# Designing a minibinder against a Panacea domain protein

The target is an antitoxin SocA-like Panacea domain-containing protein from Moraxellaceae, and the binder is a helical chain of 65 residues. Every structure and every verdict on binding here is computed, not measured.

Target sequence: MKLELIIIYFCKYYPYTNELSNSRLTKLVYLADWFSCLLKGKQMSEILWLFNHYGPYVNDVLEEVNKSNYLDVEMDFNFYGSPKYVIKLINENNIFSEEVISQDDKRILDFVISKTKTMHYNSFIDYVYSTYPVSSSQRYNNLNLIDLAQEYKSNSSYI

Starting binder: MDKEKEELIKKVIKVLKEVYEESGKSGKYAFEEFAKGIKFLDKEDLKIFKELLKFELEFYRKKKR

The site is mostly helical. It offers the target's nonpolar Phe35, Leu38, Leu39 and Phe111, its charged Asp104, Arg107, Asp110 and Lys115, and a stretch from Tyr152 to Tyr158. The binder meets it mainly with helix 3, helped by helix 2. Each change is made to the working design, the best binder so far.

## 1. D45Q

Against the target, the D45Q form is predicted to outperform the starting binder. In helix 3, Asp45 forms a salt bridge with the target's Arg107. Gln45 gives up that bridge but still rests against the arginine and hydrogen-bonds to the target's Asp110. A neutral amide may suit a spot flanked by opposite charges. This becomes the working design.

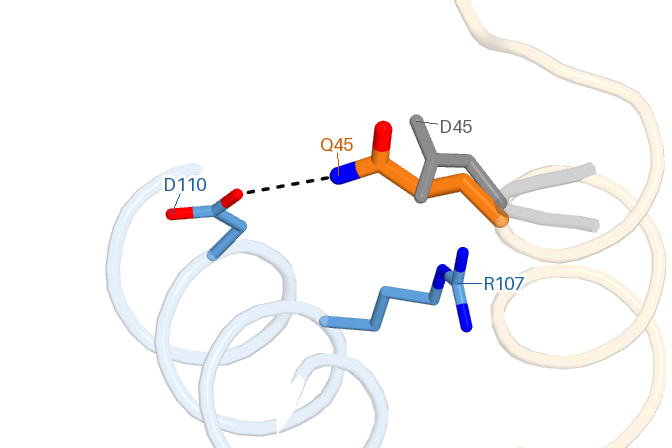
D45Q beside the target's Arg107 and Asp110, with the old side chain gray, the new one orange and target residues blue. Dashes in these pictures mark polar contacts in a single prediction; the description keeps to bonds found in a majority of the models.

## 2. A30L

There is reason to expect that A30L makes binding much weaker. Ala30, in helix 2, only grazes the target's Thr118, and with leucine the binder finds no reliable placement. The larger side chain may simply lack room.

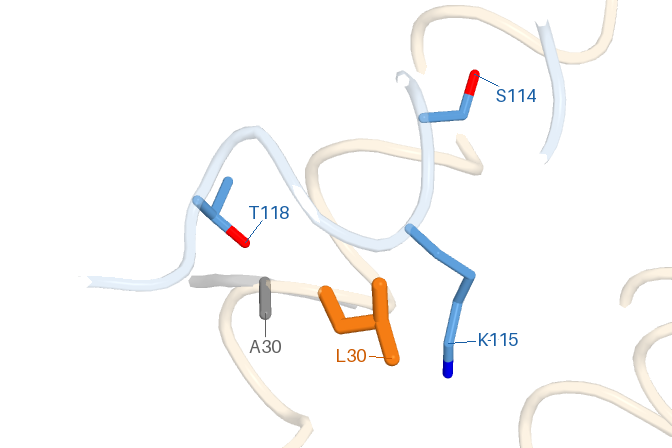
A30L laid onto the earlier pose, near the target's Ser114, Lys115 and Thr118.

## 3. K25S, A30G, E58R and K62R

For the variant with K25S, A30G, E58R and K62R, the predicted strength of binding shrinks sharply. Loop position 25 and position 30 hardly touch the target before or after. In helix 3, Arg58 keeps the glutamate's contact with the target's Ser156 but loses Tyr158. Arg62 reaches that tyrosine while giving up the lysine's hydrogen bond to the target's Asn155 backbone. No single change can be blamed.

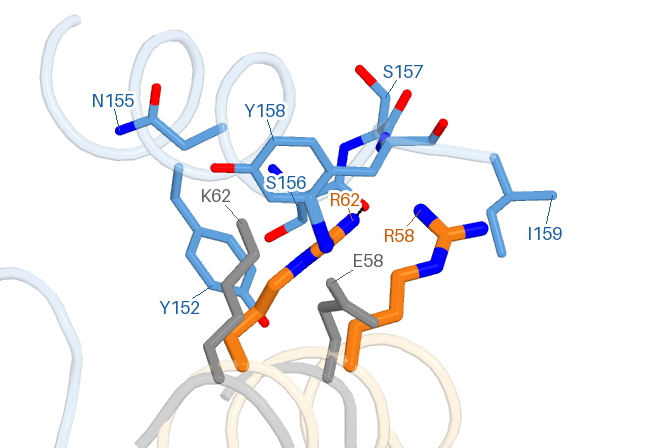
E58R and K62R beside the target's Tyr152, Asn155, Ser156 and Tyr158.

## 4. F34I

In the model, F34I seems to diminish affinity greatly. From helix 2, Phe34 spans the target's Phe111, Ser114 and Lys115, whereas isoleucine reaches only Ser114. A shorter, branched side chain probably cannot replace the broad ring.

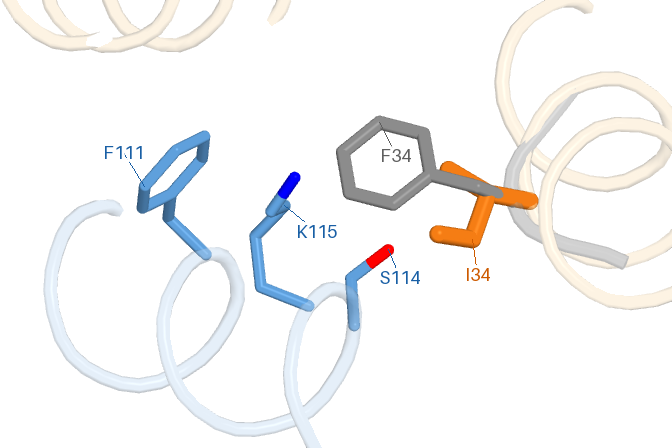
F34I facing the target's Phe111, Ser114 and Lys115.

## 5. F49Y

The predicted affinity conferred by F49Y exceeds that of the working design. Phe49, in helix 3, lies against the target's Asp110, Phe111 and Ser114. Tyrosine keeps the Phe111 contact and hydrogen-bonds to Ser114, while the binder's Gln45 switches its bond from Asp110 to the Arg107 backbone. The added polar contact may help in this setting. F49Y joins the working design.

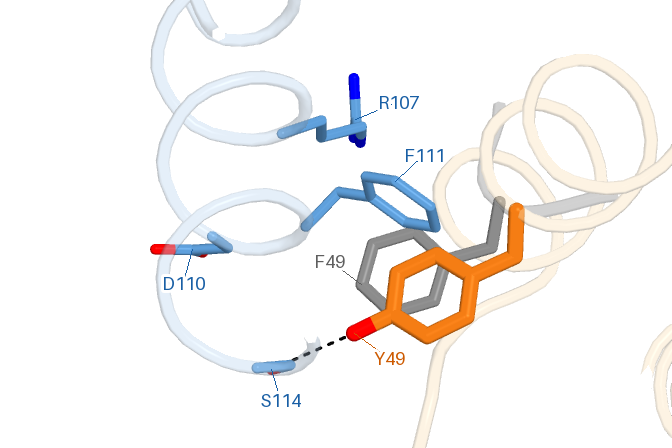
F49Y among the target's Arg107, Asp110, Phe111 and Ser114.

## 6. L52I

Against the target, the L52I form is predicted to perform far worse than the working design. Leu52 sits midway along helix 3, nestled among the target's Phe35, Leu39 and Phe111. With isoleucine, no dependable pose emerges. Branching nearer the backbone may fit poorly with the present neighbors.

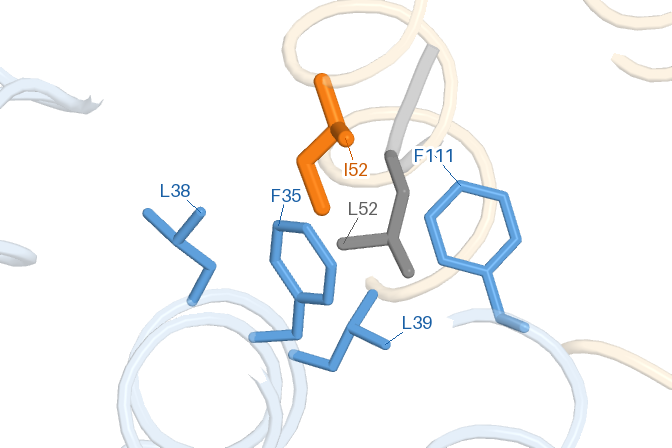
L52I beside the target's Phe35, Leu38, Leu39 and Phe111.

## 7. E33V, Q45S, L52I and K62R

There is reason to expect that E33V, Q45S, L52I and K62R together make binding stronger. Val33, in helix 2, keeps the glutamate's contact with the target's Thr118. Ser45 hydrogen-bonds to the target's Arg107, whose backbone the glutamine bound. Arg62 trades the lysine's bond to the target's Asn155 backbone for one to the Tyr152 backbone, and lies along Tyr152, Asn155 and Ser156.

Ile52 now touches the same nonpolar residues as leucine did, so its effect evidently depends on context. The credit belongs to the group, and all four changes enter the working design.

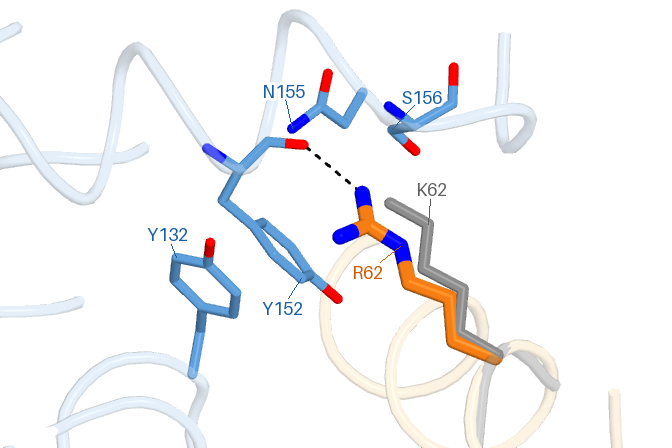
K62R beside the target's Tyr132, Tyr152, Asn155 and Ser156.

## 8. Y49F

For the Y49F variant, the predicted strength of binding persists at about the same level. Tyr49 now hydrogen-bonds to the target's backbone at Asp110 and Phe111, while phenylalanine only rests against those residues. The hydroxyl that helped in design 5 appears dispensable here, which suggests that the ring does most of the work. The working design keeps tyrosine.

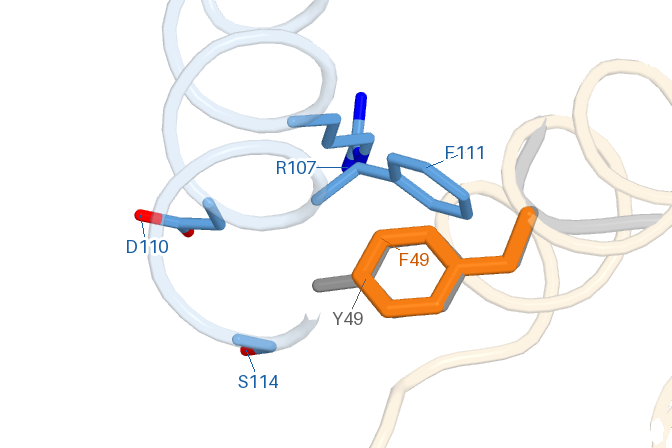
Y49F among the target's Arg107, Asp110, Phe111 and Ser114.

## 9. F34L, D42S, F55Y and E58G

Together, F34L, D42S, F55Y and E58G seem to diminish modelled affinity greatly. Leu34 loses the target's Phe111, and loop residue Ser42 cannot keep the aspartate's salt bridge to Arg107. Gly58 gives up the glutamate's hydrogen bonds to the target's backbone at Ser157 and Tyr158. Tyr55 preserves the phenylalanine's contacts, so the other changes are likelier causes, though none is isolated.

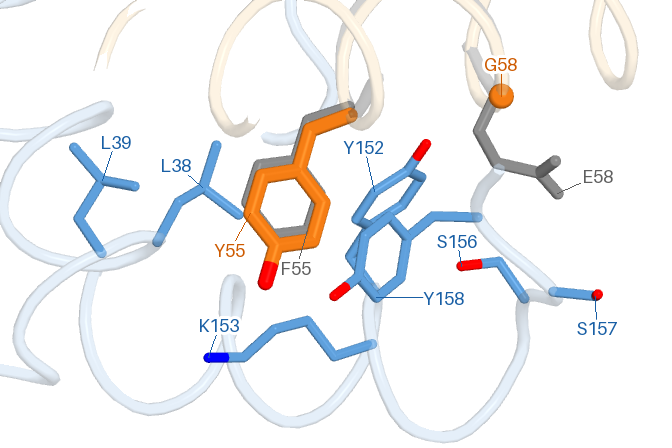
F55Y and E58G near the target's Leu38, Tyr152, Lys153, Ser157 and Tyr158.

## 10. F55K

The predicted affinity conferred by F55K trails that of the working design. Phe55, in helix 3, touches the target's Leu38, Tyr152, Lys153 and Tyr158. Lysine keeps Leu38 and Tyr152, including a backbone hydrogen bond to the latter, but loses the rest. A slender chain probably covers this surface less well than a ring.

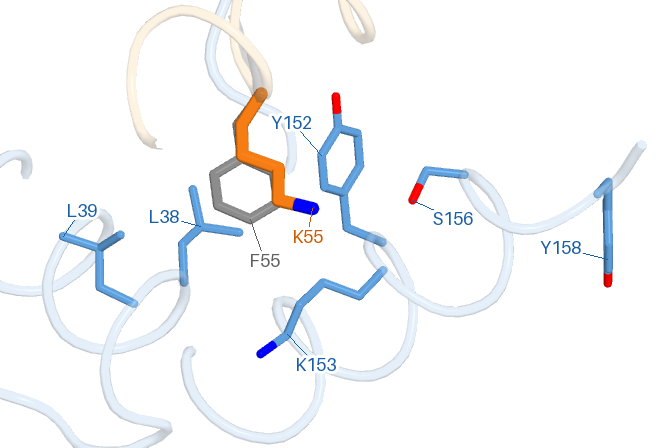
F55K beside the target's Leu38, Tyr152, Lys153 and Tyr158.

## 11. S45L

Against the target, the S45L form is expected to perform far worse than the working design. Ser45 hydrogen-bonds to the target's Arg107, and with leucine the binder's placement becomes uncertain. Aspartate, glutamine and serine all make polar contacts here, so the trouble is more plausibly lost polarity than size alone.

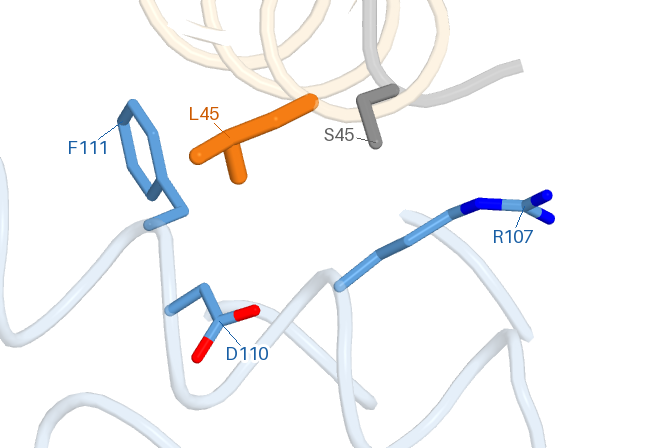
S45L near the target's Arg107, Asp110 and Phe111.

## 12. Y29F, Y49M, E56L and F59Q

There is reason to expect that Y29F, Y49M, E56L and F59Q together make binding much weaker. The binder adopts a different pose. Position 29, in helix 2, leaves the target's Thr118, and position 49 moves from Phe111 to Leu38.

In helix 3, Glu56 normally forms a salt bridge with the target's Lys115 and a hydrogen bond with Tyr127, neither of which leucine's side chain can make. Phe59 normally covers the target's Ser130, Thr131, Tyr132 and Ser135. Both replacements end up near Arg107, and the individual effects cannot be separated.

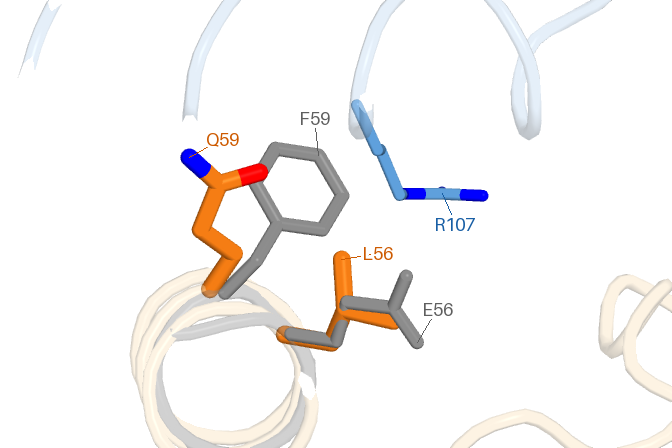
F59Q and E56L with the target's Arg107, the old binder laid onto the new pose.

## 13. E44D, F59A, Y60F and R65L

For the variant with E44D, F59A, Y60F and R65L, the predicted strength of binding falls steeply. The pose shifts, and position 44 leaves the target's Arg107 to brush Lys115. Ala59 and Phe60 make no lasting contact, so the ring contacts of Phe59 and the Tyr60 hydrogen bond to the target's Ser130 both vanish. Position 65 has no stable partner either way. Losing these neighboring anchors may loosen the end of helix 3, though neither change is tested alone.

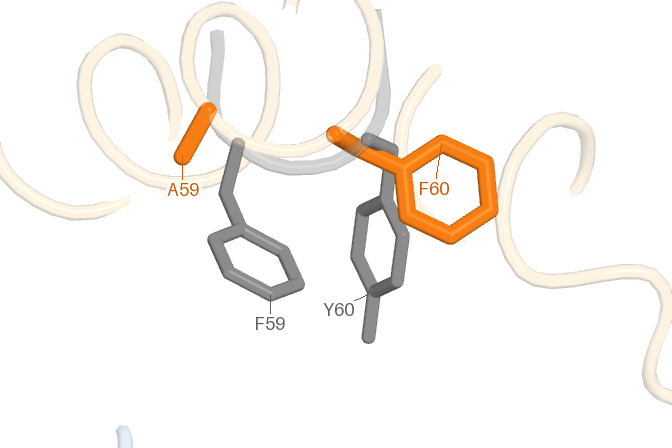
F59A and Y60F, the old binder laid onto the new pose, with no target residue near enough to draw.

## 14. E44N

E44N seems to cut predicted affinity sharply. Both glutamate and asparagine, at the start of helix 3, lie against the target's Arg107, and the contacts do not explain so large a drop. Lost charge attraction or a less stable helix might contribute.

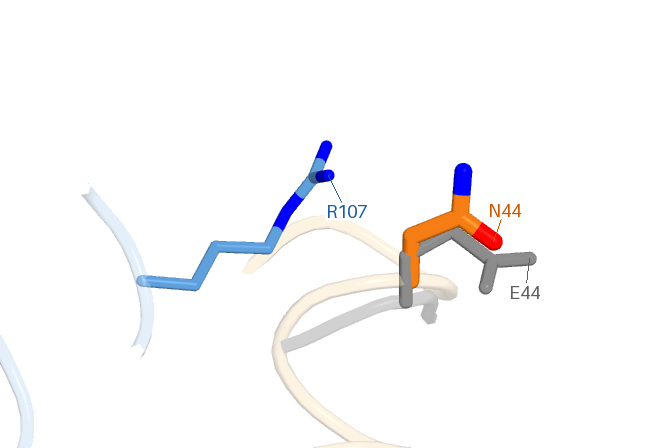
E44N beside the target's Arg107.

## 15. L16V

The predicted affinity conferred by L16V roughly equals that of the working design. Leu16, in helix 1, just skims the target's Lys115, and valine has no consistent contact. There is probably little to lose at the interface. Leucine stays.

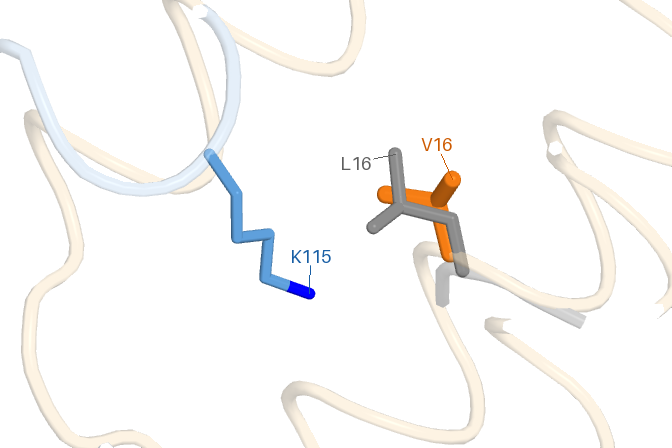
L16V near the target's Lys115.

## 16. I48E

Against the target, the I48E form is predicted to perform worse than the working design. Ile48, in helix 3, rests on the target's Asp104 and Arg107. Glutamate touches Leu39 and Arg107 but brings a negative charge near Asp104, and the binder's Asp42 and Ser45 lose their bonds to Arg107. Repulsion and a disturbed polar network are likely causes.

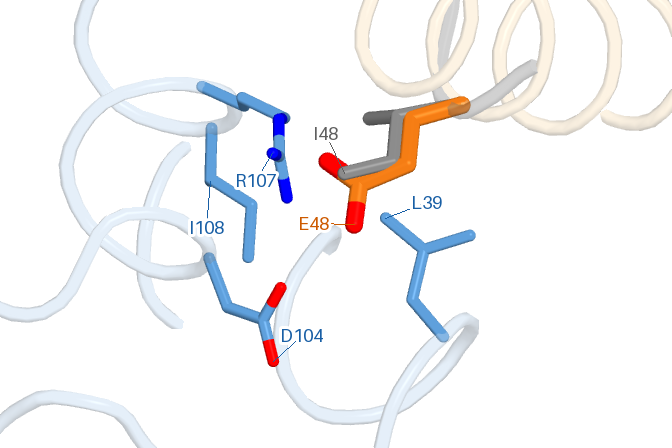
I48E among the target's Leu39, Asp104, Arg107 and Ile108.

## 17. F55V

There is reason to expect that F55V makes binding weaker. Like lysine, valine holds on to the target's Leu38 and Tyr152 but misses Lys153 and Tyr158. Being nonpolar is apparently not enough without the ring's breadth.

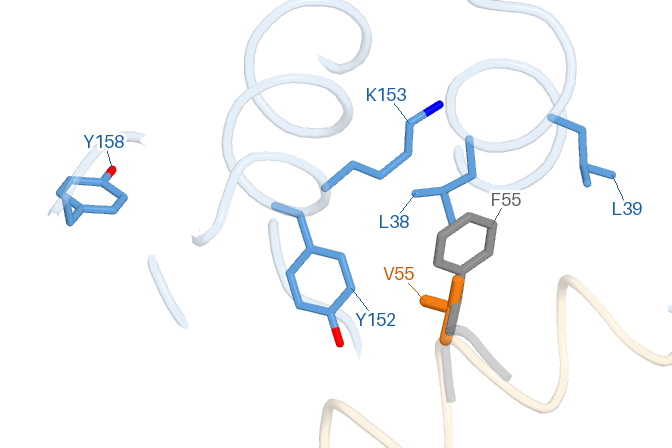
F55V beside the target's Leu38, Tyr152, Lys153 and Tyr158.

## 18. V33S

For the V33S variant, the predicted strength of binding shrinks. Val33 sits against the target's Thr118, whereas serine only brushes Lys117 and Thr118. Since the original glutamate also makes this contact, serine may just be too small.

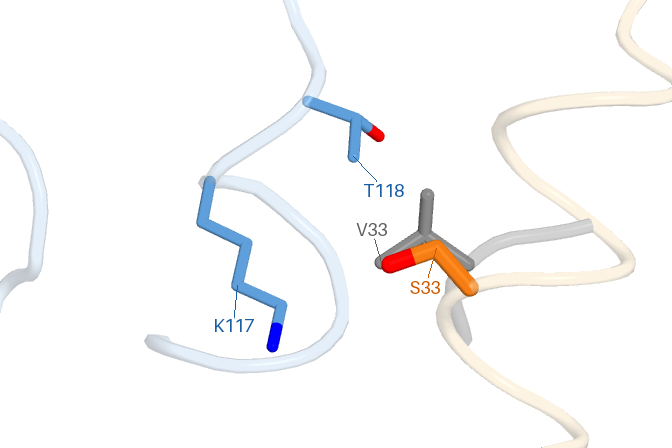
V33S near the target's Lys117 and Thr118.

## What the predictions favor

The best binder overall is design 7, which differs from the start by E33V, D45S, F49Y, L52I and K62R. It is predicted to bind far better than the starting binder, with a confidently modelled interface.

Final binder: MDKEKEELIKKVIKVLKEVYEESGKSGKYAFEVFAKGIKFLDKESLKIYKEILKFELEFYRRKKR

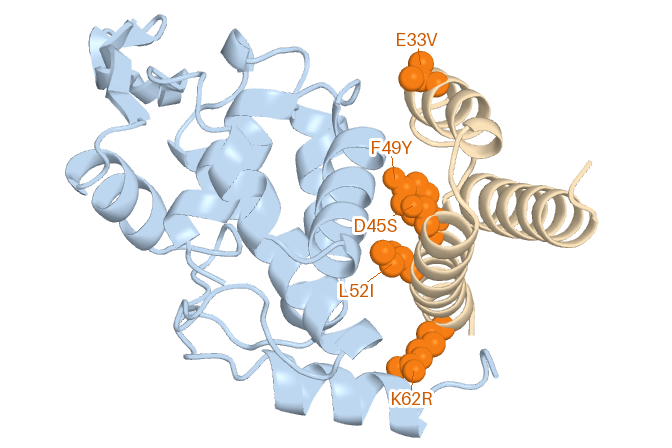
The final complex, with the target pale blue, the binder pale orange and the side chains that differ from the start as orange spheres.

The predictions favor aromatic rings at binder positions 34 and 49, against the target's Phe111, and at 55, between Leu38 and Tyr158. Position 52 takes a nonpolar side chain, with the choice of leucine or isoleucine depending on context. Valine at 33 covers the target's Thr118 better than serine, while nearby position 30 does better with alanine than leucine.

Around the target's Arg107, the favored binder residues are glutamate at 44, a polar side chain at 45 and nonpolar isoleucine at 48. The binder's Asp42, Glu56, Glu58, Phe59, Tyr60 and Arg62 also look worth keeping, although they are only varied in groups.

The changes to avoid are replacing the interface rings with nonaromatic side chains, adding bulk at 30, putting asparagine at 44 or leucine at 45, and placing a negative charge at 48, beside the target's Asp104.